A phenylalanine on a β-strand lies at the centre of this site on a bacterial IS200/IS605 family transposase. We follow a 68-residue minibinder as a script makes substitutions in the best design so far, called the template. All structures and changes in binding are computed, and none has been measured.

Target sequence: MEYTSKNHSKFLLMAHLIFVCKYRKPLLVALGNDVKSLISSIAKKYSFKIIEMEVDKDHIHLLLSYEPKMSILEVVRLLKQITTYHLWKERTFWSDGYFACSVGNASKEIIQAYIQNQG

Starting binder: MKIITVDSGVSSGFDSPEARRLFREMTDAIGDEDDERRFKLAREFVKIFGKVFIADANGEEYVFKPKQ

Structure prediction before any mutation:
């Protein structure tokens, strides 16, 4: 569910994202904190708000809000590209596949609870 | 981007145990590069979220949305 405003008020959209390490390599055992720090830095630069972020050995779950000037696909591409570039330029860090969905008020709390229980 | 329209029923509930199972299964489908299972799961997620975006093992992007 997307929210927009005709009164020029700022709205934030919410999305749940899942990225998985290429070949399910357990890269986040060693690099999980680095990935989380990098995503937090990206969030500050691009005005995303990280609502929940948890890693497991080979995947990450994100619940974030972002401004409507970006599409959910642009957010996904930005996050995957920048993290891949900084982690190692010569190899793919994430699987090409991903999952993303828009999150409305009705599902937010359930997704937060799910992500919090992953950590 | 390819568009897949889902002839979805009405979602009546989405609780934490079901969310955990569906998201775990989706995570596994992505990691195992199991596109068939990923697409089946995306159809289930549409009933809950409306629009769902996935990429397949080759990076081809799809949006799944309800028929209405």
């Amino acid at each position: 569910m997307e929210y927009t405003s005709k009164n020029h008020s700022k709205f934030l959209l919410m999305a749940h994202l899942i990225f998985v390490c290429k070949y399910r390599k357990p890269l986040l055992v060693a690099l999980g904190n680095d990935v989380k720090s990098l995503i937090s830095s990206i969030a500050k630069k691009y005005s995303f708000k990280i609502i929940e972020m948890e890693v497991d050995k080979d995947h990450i779950h994100l619940l974030l809000s972002y401004e409507p000037k970006m599409s959910i696909l642009e957010v996904v591409r930005l996050l995957k590209q920048i993290t891949t570039y900084h982690l190692w330029k010569e190899r793919t860090f994430w699987s090409d596949g991903y999952f993303a969905c828009s999150v409305g008020n009705a599902s937010k709390e359930i997704i937060q609870a799910y992500i919090q229980n992953q950590g | 981007m390819k568009i897949i329209t889902v002839d979805s029923g009405v979602s009546s509930g989405f609780d934490s145990p079901e969310a955990r199972r569906l998201f775990r299964e989706m995570t596994d489908a992505i990691g195992d590069e199991d596109d068939e299972r990923r697409f089946k799961l995306a159809r289930e997620f549409v009933k809950i979220f409306g629009k769902v975006f996935i990429a397949d093992a080759n990076g081809e992007e799809y949006v799944f949305k309800p028929k209405q």

That phenylalanine, target Phe99, is surrounded by binder Phe23, Met26 and Ile30 from the first helix, Phe45 from the second helix, and Val52 and Ile54 from the second strand. This strand also pairs with the target's backbone at Tyr98 and Ala100.

## Mutant 1: Ser16Leu and Gly31Ser

Ser16Leu and Gly31Ser, both in the first helix, leave predicted binding essentially unchanged. Binder Ser16 only grazes target Ile110, whereas leucine rests against target Ala113 and Tyr114. The new Ser31 contacts target Arg24 and makes a backbone hydrogen bond to it, but that arginine loses its salt bridge with binder Asp28. These effects may cancel, and the starting design remains the template.

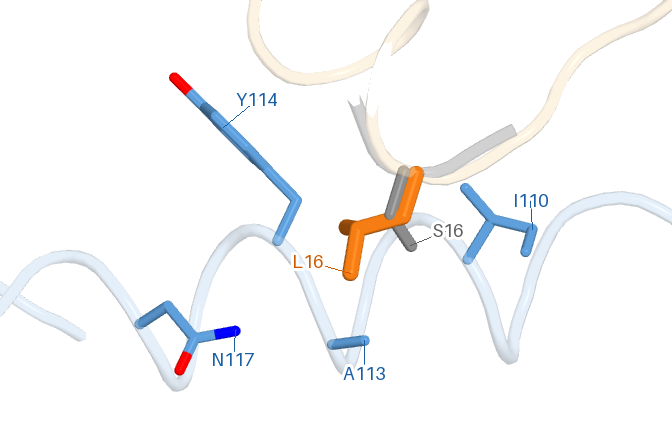
Ser16Leu, with the old side chain in gray, the new one in orange, and target Ile110, Ala113, Tyr114 and Asn117 in blue. Throughout, dashed lines are the polar contacts of just the one model drawn; the text counts only contacts that most of the models share.

## Mutant 2: Phe49His and Ala57Pro

With Phe49His and Ala57Pro, the design ranks worse. From the second helix, binder Phe49 lies against target Cys101, Ser107 and Ile111. Histidine loses Ser107, and its smaller, more polar ring may suit this largely nonpolar patch less well. Binder loop position 57 stays at the fringe of target Asp96, but nearby Ala55 loses contact with target Gly97, so the proline may contribute too.

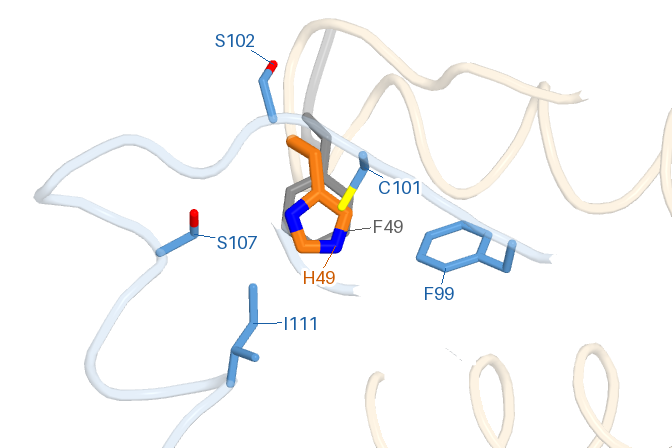
Phe49His beside target Cys101, Ser107 and Ile111.

## Mutant 3: Phe23Ile and Thr27Ser

Phe23Ile and Thr27Ser bring a predicted loss. Binder Phe23 spans target His16, Phe99, Ile111 and Tyr114, while isoleucine gives up Phe99 and Ile111, probably because it lacks the ring's reach. One helical turn along, serine trades threonine's contact with target His59 for a hydrogen bond to His61. Either change could be responsible.

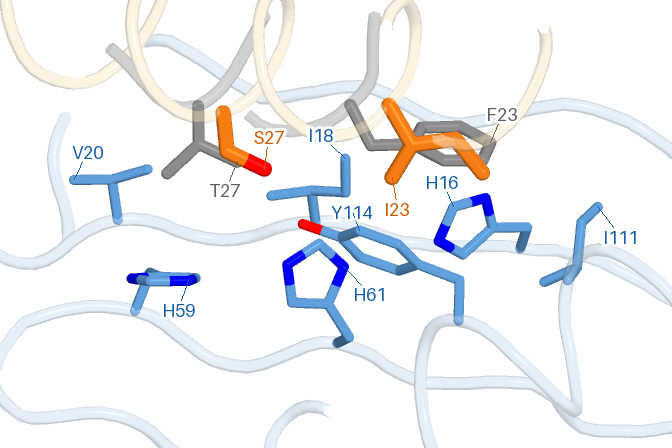
Phe23Ile and Thr27Ser among target His16, His59, His61, Ile111 and Tyr114.

## Mutant 4: Met1Tyr and Thr27Ser

Pairing Met1Tyr with Thr27Ser reduces predicted binding. The binder's first residue still touches target Leu73, and position 27 still meets target His59, so the contacts offer no clear explanation.

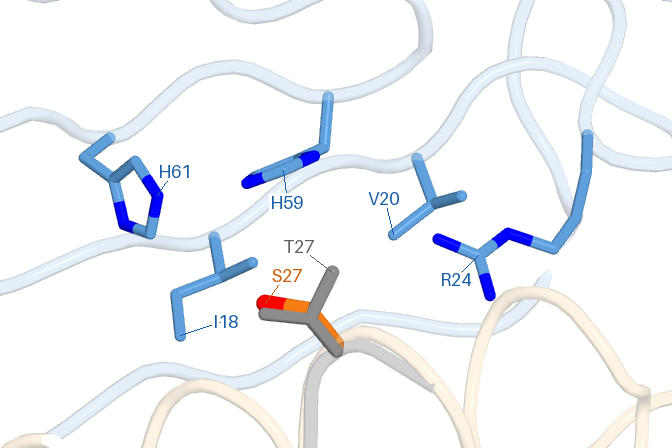
Thr27Ser near target Ile18, Val20, His59 and His61.

## Mutant 5: Thr27Ser and Asn58Ser

The mutant carrying Thr27Ser and Asn58Ser scores below the template. Binder Ser27 keeps target His59 and adds a hydrogen bond to His61, while loop position 58 merely brushes target Asp96 in either form. Every mutant containing Thr27Ser ranks worse, which suggests that threonine's methyl group is useful, although the substitution is never tested alone.

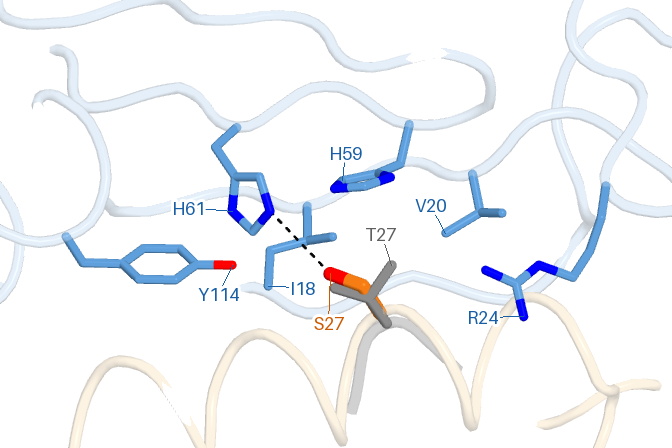
Thr27Ser with target His59, His61 and Tyr114.

## Mutant 6: Phe14Pro and Phe53Trp

Phe14Pro together with Phe53Trp ranks about level with the template. On the binder's pairing strand, tryptophan retains target Ile72, Leu73 and Ala100 and extends to Cys101 and Ser102. A backbone hydrogen bond also appears between binder Lys51 and target Ser102. In the loop, however, proline largely surrenders Phe14's contact with target Ile110, so a cost may be masking a benefit. Neither substitution is kept.

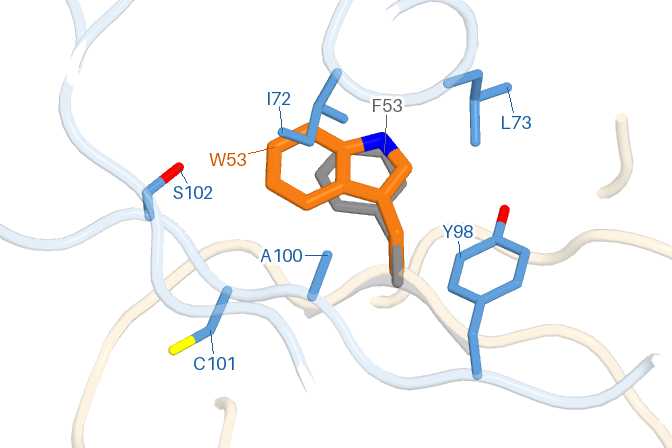
Phe53Trp against target Ile72, Leu73, Ala100, Cys101 and Ser102.

## Mutant 7: Thr27Val and Lys51Ser

After Thr27Val and Lys51Ser, predicted binding is about the same, and the template stands. Valine keeps target His59 and adds Ile18, though binder Ile30 loses target Phe99. Strand position 51 stays marginal to target Cys101 and Ser102. Valine has threonine's branched shape without its hydroxyl, so shape appears to matter more than hydrogen bonding at position 27.

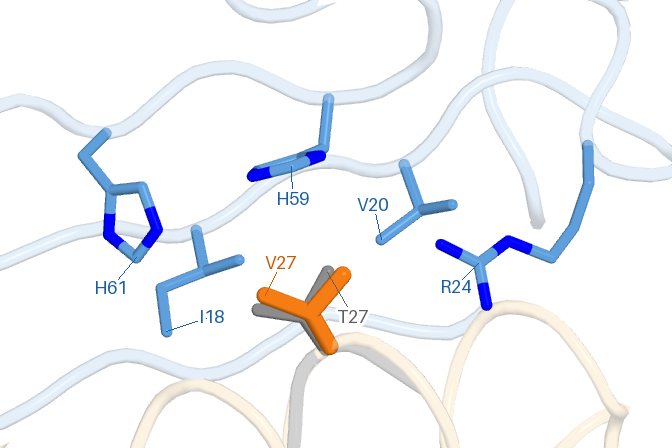
Thr27Val beside target Ile18, His59 and His61.

## Mutant 8: Ser16Val and Gly31Ile

With Ser16Val and Gly31Ile, the modelled interface deteriorates. Valine makes fuller contact with target Ile110, and isoleucine reaches target His59 while forming a backbone hydrogen bond to target Arg24. Their neighbours rearrange: binder Thr27 moves from target His59 to His61 and Tyr114, binder Arg20 leaves Tyr114, and binder Asp28 loses its salt bridge. That bridge also disappears in mutant 1 without a net penalty, so crowding by the bulky isoleucine is a more plausible cause.

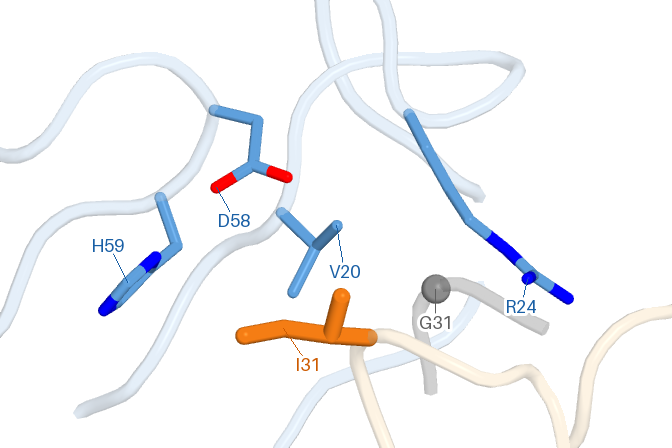
Gly31Ile near target Val20, Arg24, Asp58 and His59.

## Mutant 9: Phe14Val and Ile30Val

Phe14Val and Ile30Val give a predicted loss. Binder position 14 now scarcely reaches target Ile110. Position 30 keeps target Val20, Gly97 and Tyr98 but loses Phe99. Both side chains shrink, and a new contact between binder Thr27 and target Ile18 apparently cannot make up for the lost hydrophobic cover.

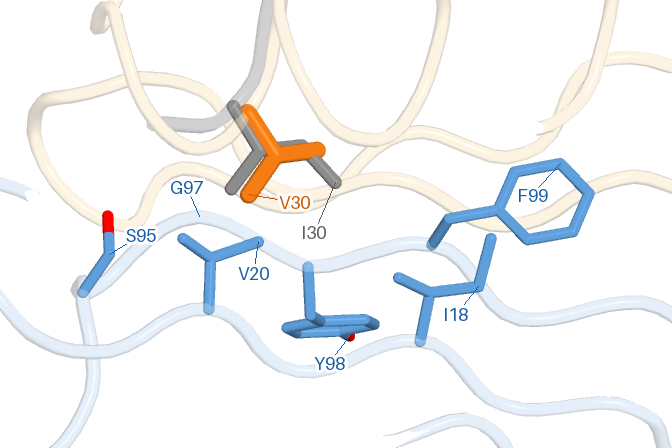
Ile30Val with target Val20, Gly97, Tyr98 and Phe99.

## Mutant 10: Phe49Trp and Phe53Met

The combination of Phe49Trp and Phe53Met ranks worse. Binder Trp49 gains a hydrogen bond to target Ser107 but leaves Cys101. Binder Met53 preserves the backbone bond to target Ala100 and still touches Ile72 and Leu73, yet no longer packs against Ala100. The added hydrogen bond may be worth less than the close nonpolar fit given up.

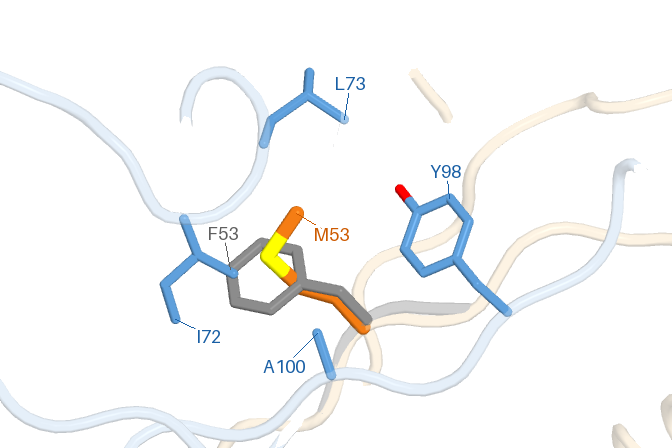
Phe53Met beside target Ile72, Leu73, Tyr98 and Ala100.

## Mutant 11: Asp32Trp and Phe53Tyr

Asp32Trp and Phe53Tyr reduce predicted binding. The tryptophan, at the end of the first helix, leans on target Arg24, which aspartate hardly reaches, and tyrosine keeps all of binder Phe53's contacts. The contacts do not account for the loss, though placing a hydroxyl near target Ile72 and Leu73 could carry a desolvation cost.

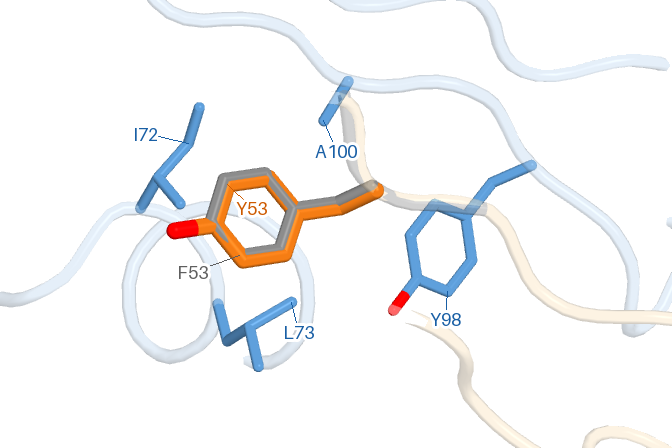
Phe53Tyr facing target Ile72, Leu73, Tyr98 and Ala100.

## Mutant 12: Gly31Asp and Phe53Val

Gly31Asp with Phe53Val produces a large predicted loss. The binder cannot be placed reliably on the target, so there are no new contacts to interpret. Valine may be too short to cover target Ile72, Leu73 and Ala100, or aspartate may fit poorly where glycine approaches target Val20 and Arg24.

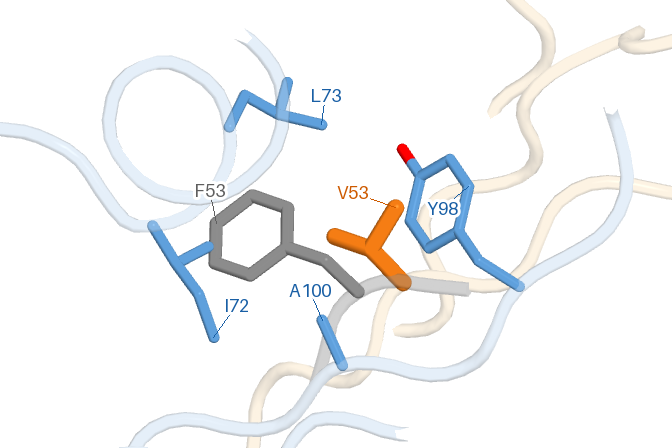
Phe53Val with target Ile72, Leu73, Tyr98 and Ala100.

## Mutant 13: Arg24Gln and Glu33Leu

The binder substitutions Arg24Gln and Glu33Leu leave the ranking much as it is. Helix position 24 skims target Tyr114 before and after, and loop position 33 exchanges a faint contact with target Lys22 for one with Ser95. Such peripheral positions probably contribute little here, and neither change is carried forward.

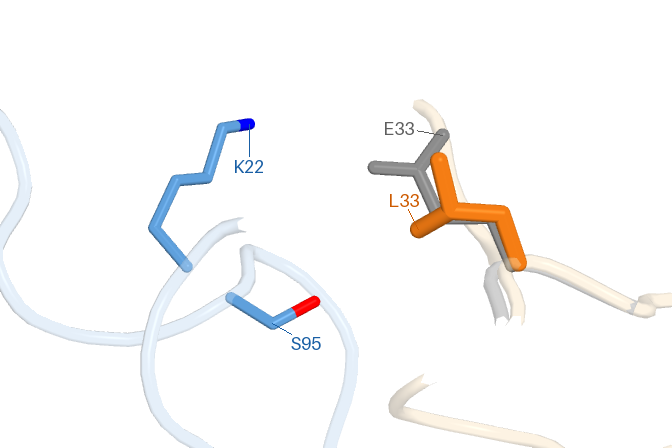
Glu33Leu near target Lys22 and Ser95.

## Mutant 14: Lys51Leu and Phe53Trp

Lys51Leu and Phe53Trp bring a predicted gain, and this mutant becomes the template. The larger ring again adds target Cys101 and Ser102 to the surface that phenylalanine covers. Binder position 51, previously marginal, now pairs its backbone with target Ser102, and binder Phe49 gains a backbone hydrogen bond to the same serine.

The extended pairing also appears in mutant 6, with lysine still in place, so tryptophan probably promotes it. The better outcome here could reflect the retained Phe14, the new leucine, or both.

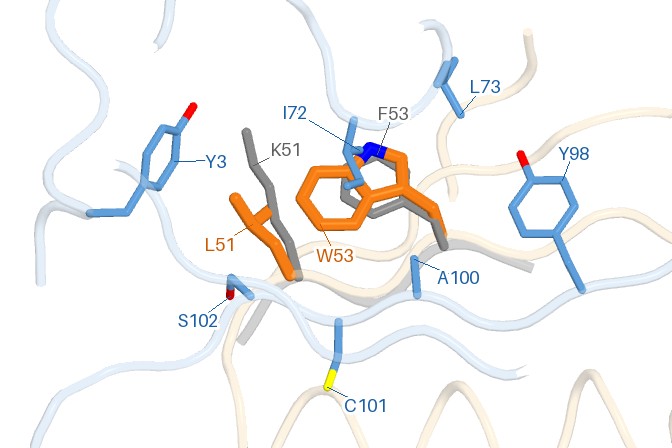
Phe53Trp and Lys51Leu along target Ile72, Leu73, Ala100, Cys101 and Ser102.

## Mutant 15: Phe23Arg and Ala57Ser

With Phe23Arg and Ala57Ser, the design scores far below the new template. Arginine touches only target Ile18, abandoning the ring's partners, while position 57 remains peripheral. Binder Phe14, Arg20 and Phe49 also lose target Ile110, Tyr114 and Ser107, respectively. A flexible, charged side chain seems to loosen the fit against this target helix, despite fresh contacts with target Ile18 and His61.

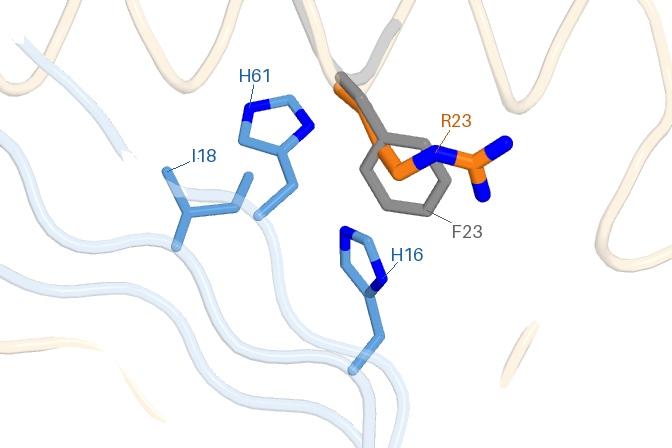
Phe23Arg near target His16, Ile18 and His61, with the old binder superimposed on the new pose.

## Mutant 16: Phe23Arg and Asn58Gln

When Phe23Arg is combined with Asn58Gln, predicted binding is reduced. The binder shifts, with arginine against target His16 and Ile18 and the loop glutamine making no lasting contact. Binder Phe14 and Arg20 again leave the target helix, and Ile30 loses target Phe99. The repeated pattern points toward the shared arginine.

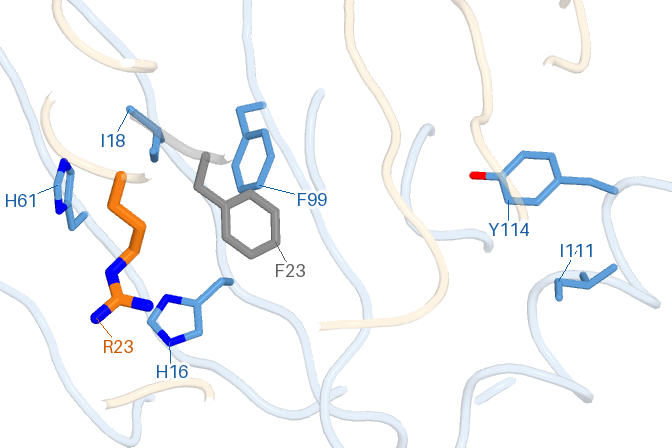
Phe23Arg among target His16, Ile18, Phe99, Ile111 and Tyr114.

## Mutant 17: Ser11Ala and Arg38Gln

Ser11Ala and Arg38Gln improve predicted binding, and both enter the template. In the second helix, binder Arg38 only grazes target Gly97, whereas glutamine hydrogen-bonds to the backbone of target Tyr98. A neutral amide can donate or accept such a bond, which suits an exposed backbone. This is the likelier source of the gain, but loop position 11, without a stable target contact in either form, could act through the binder's fold.

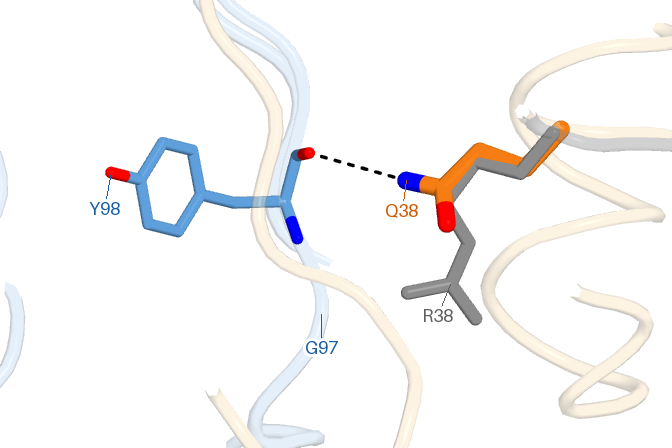
Arg38Gln beside target Gly97 and Tyr98.

## Mutant 18: Phe23Arg and Val63His

Phe23Arg with Val63His ranks about the same as the template, which is retained. Binder Phe23 by now also touches target Ile18, but arginine keeps only His16. Position 63, on the third strand, stays off the interface. Binder Met26, Thr27 and Phe49 gain contacts with target Ile18, His61 and Val103, respectively, while binder Arg20 leaves target Tyr114 and some hydrogen bonding to target Ser102 is lost.

Compensation is possible, but similar gains accompany the large loss in mutant 15. The contacts do not settle why arginine is tolerated here.

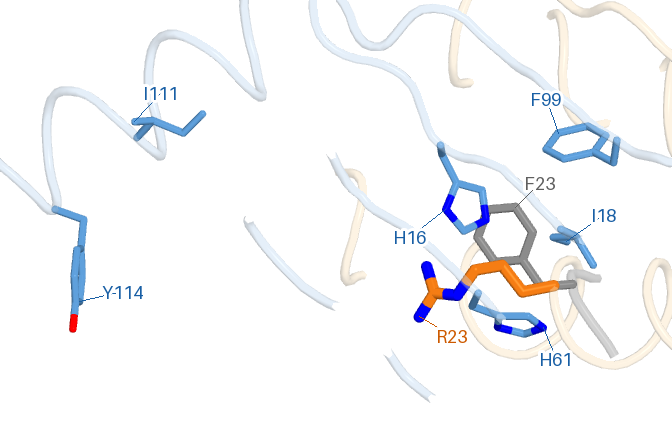
Phe23Arg with target His16, Ile18, His61, Phe99, Ile111 and Tyr114.

## Mutant 19: Gly50Asp and Val52Ala

With Gly50Asp and Val52Ala, the modelled interface deteriorates sharply. Binder Gly50 lies lightly against target Ser102 and Val52 rests on Phe99, but neither replacement holds a target contact. The binder moves so that its Ile3 pairs with the backbone of target Tyr98, while its Met1, Phe14 and Phe23 lose target Leu73, Ile110 and Ile111, respectively. The loop may need glycine's backbone freedom, or the strand may need valine's bulk.

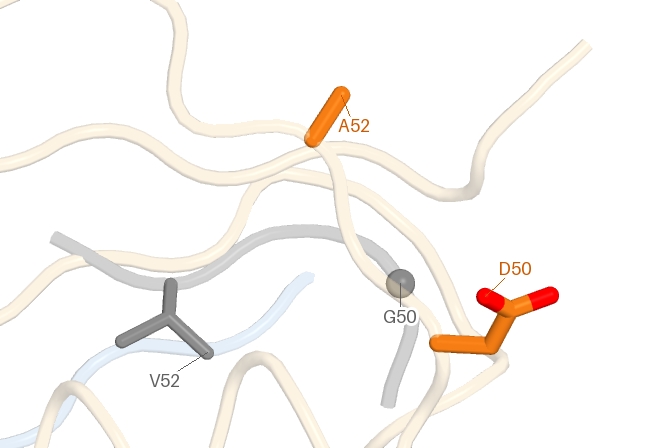
Val52Ala and Gly50Asp, with the old binder superimposed on the new pose.

## The resulting design

The best design is mutant 17, which carries Ser11Ala, Arg38Gln, Lys51Leu and Phe53Trp. It ranks far better than the start, and its interface is predicted with confidence.

Final binder: MKIITVDSGVASGFDSPEARRLFREMTDAIGDEDDERQFKLAREFVKIFGLVWIADANGEEYVFKPKQ

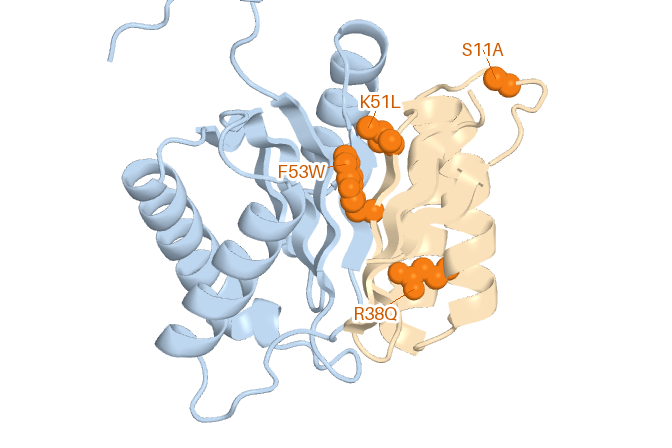
The final complex, with the target in pale blue, the binder in pale orange, and side chains that differ from the start as orange spheres.

## What this target wants

The predictions favor a binder strand paired with target Tyr98, Ala100 and Ser102, with tryptophan at binder position 53 reaching across target Ile72, Leu73 and Cys101. Leu51 accompanies it, and Gln38 supplies a side-chain hydrogen bond to the target backbone. Since substitutions come in pairs, their individual contributions remain inferences.

They also favor a hydrophobic enclosure for target Phe99, built from binder Phe23, Met26, Ile30, Phe45, Val52 and Ile54, with Phe14 and Phe49 against the neighbouring target helix. Binder position 27 suits a β-branched threonine or valine, and position 31 a small residue. At the rim, binder Asp28, Glu33 and Glu61 form salt bridges with target Arg24, Lys22 and Arg77, though the first two appear less important than the core.

The changes to avoid, by these predictions, are shrinking the core side chains, serine at 27, histidine or tryptophan at 49, and methionine, tyrosine or valine at 53. Arginine at 23 is risky, although tolerated in one setting, and Gly50 and Val52 are best kept together. Added hydrogen bonds appear most useful when the hydrophobic core stays intact.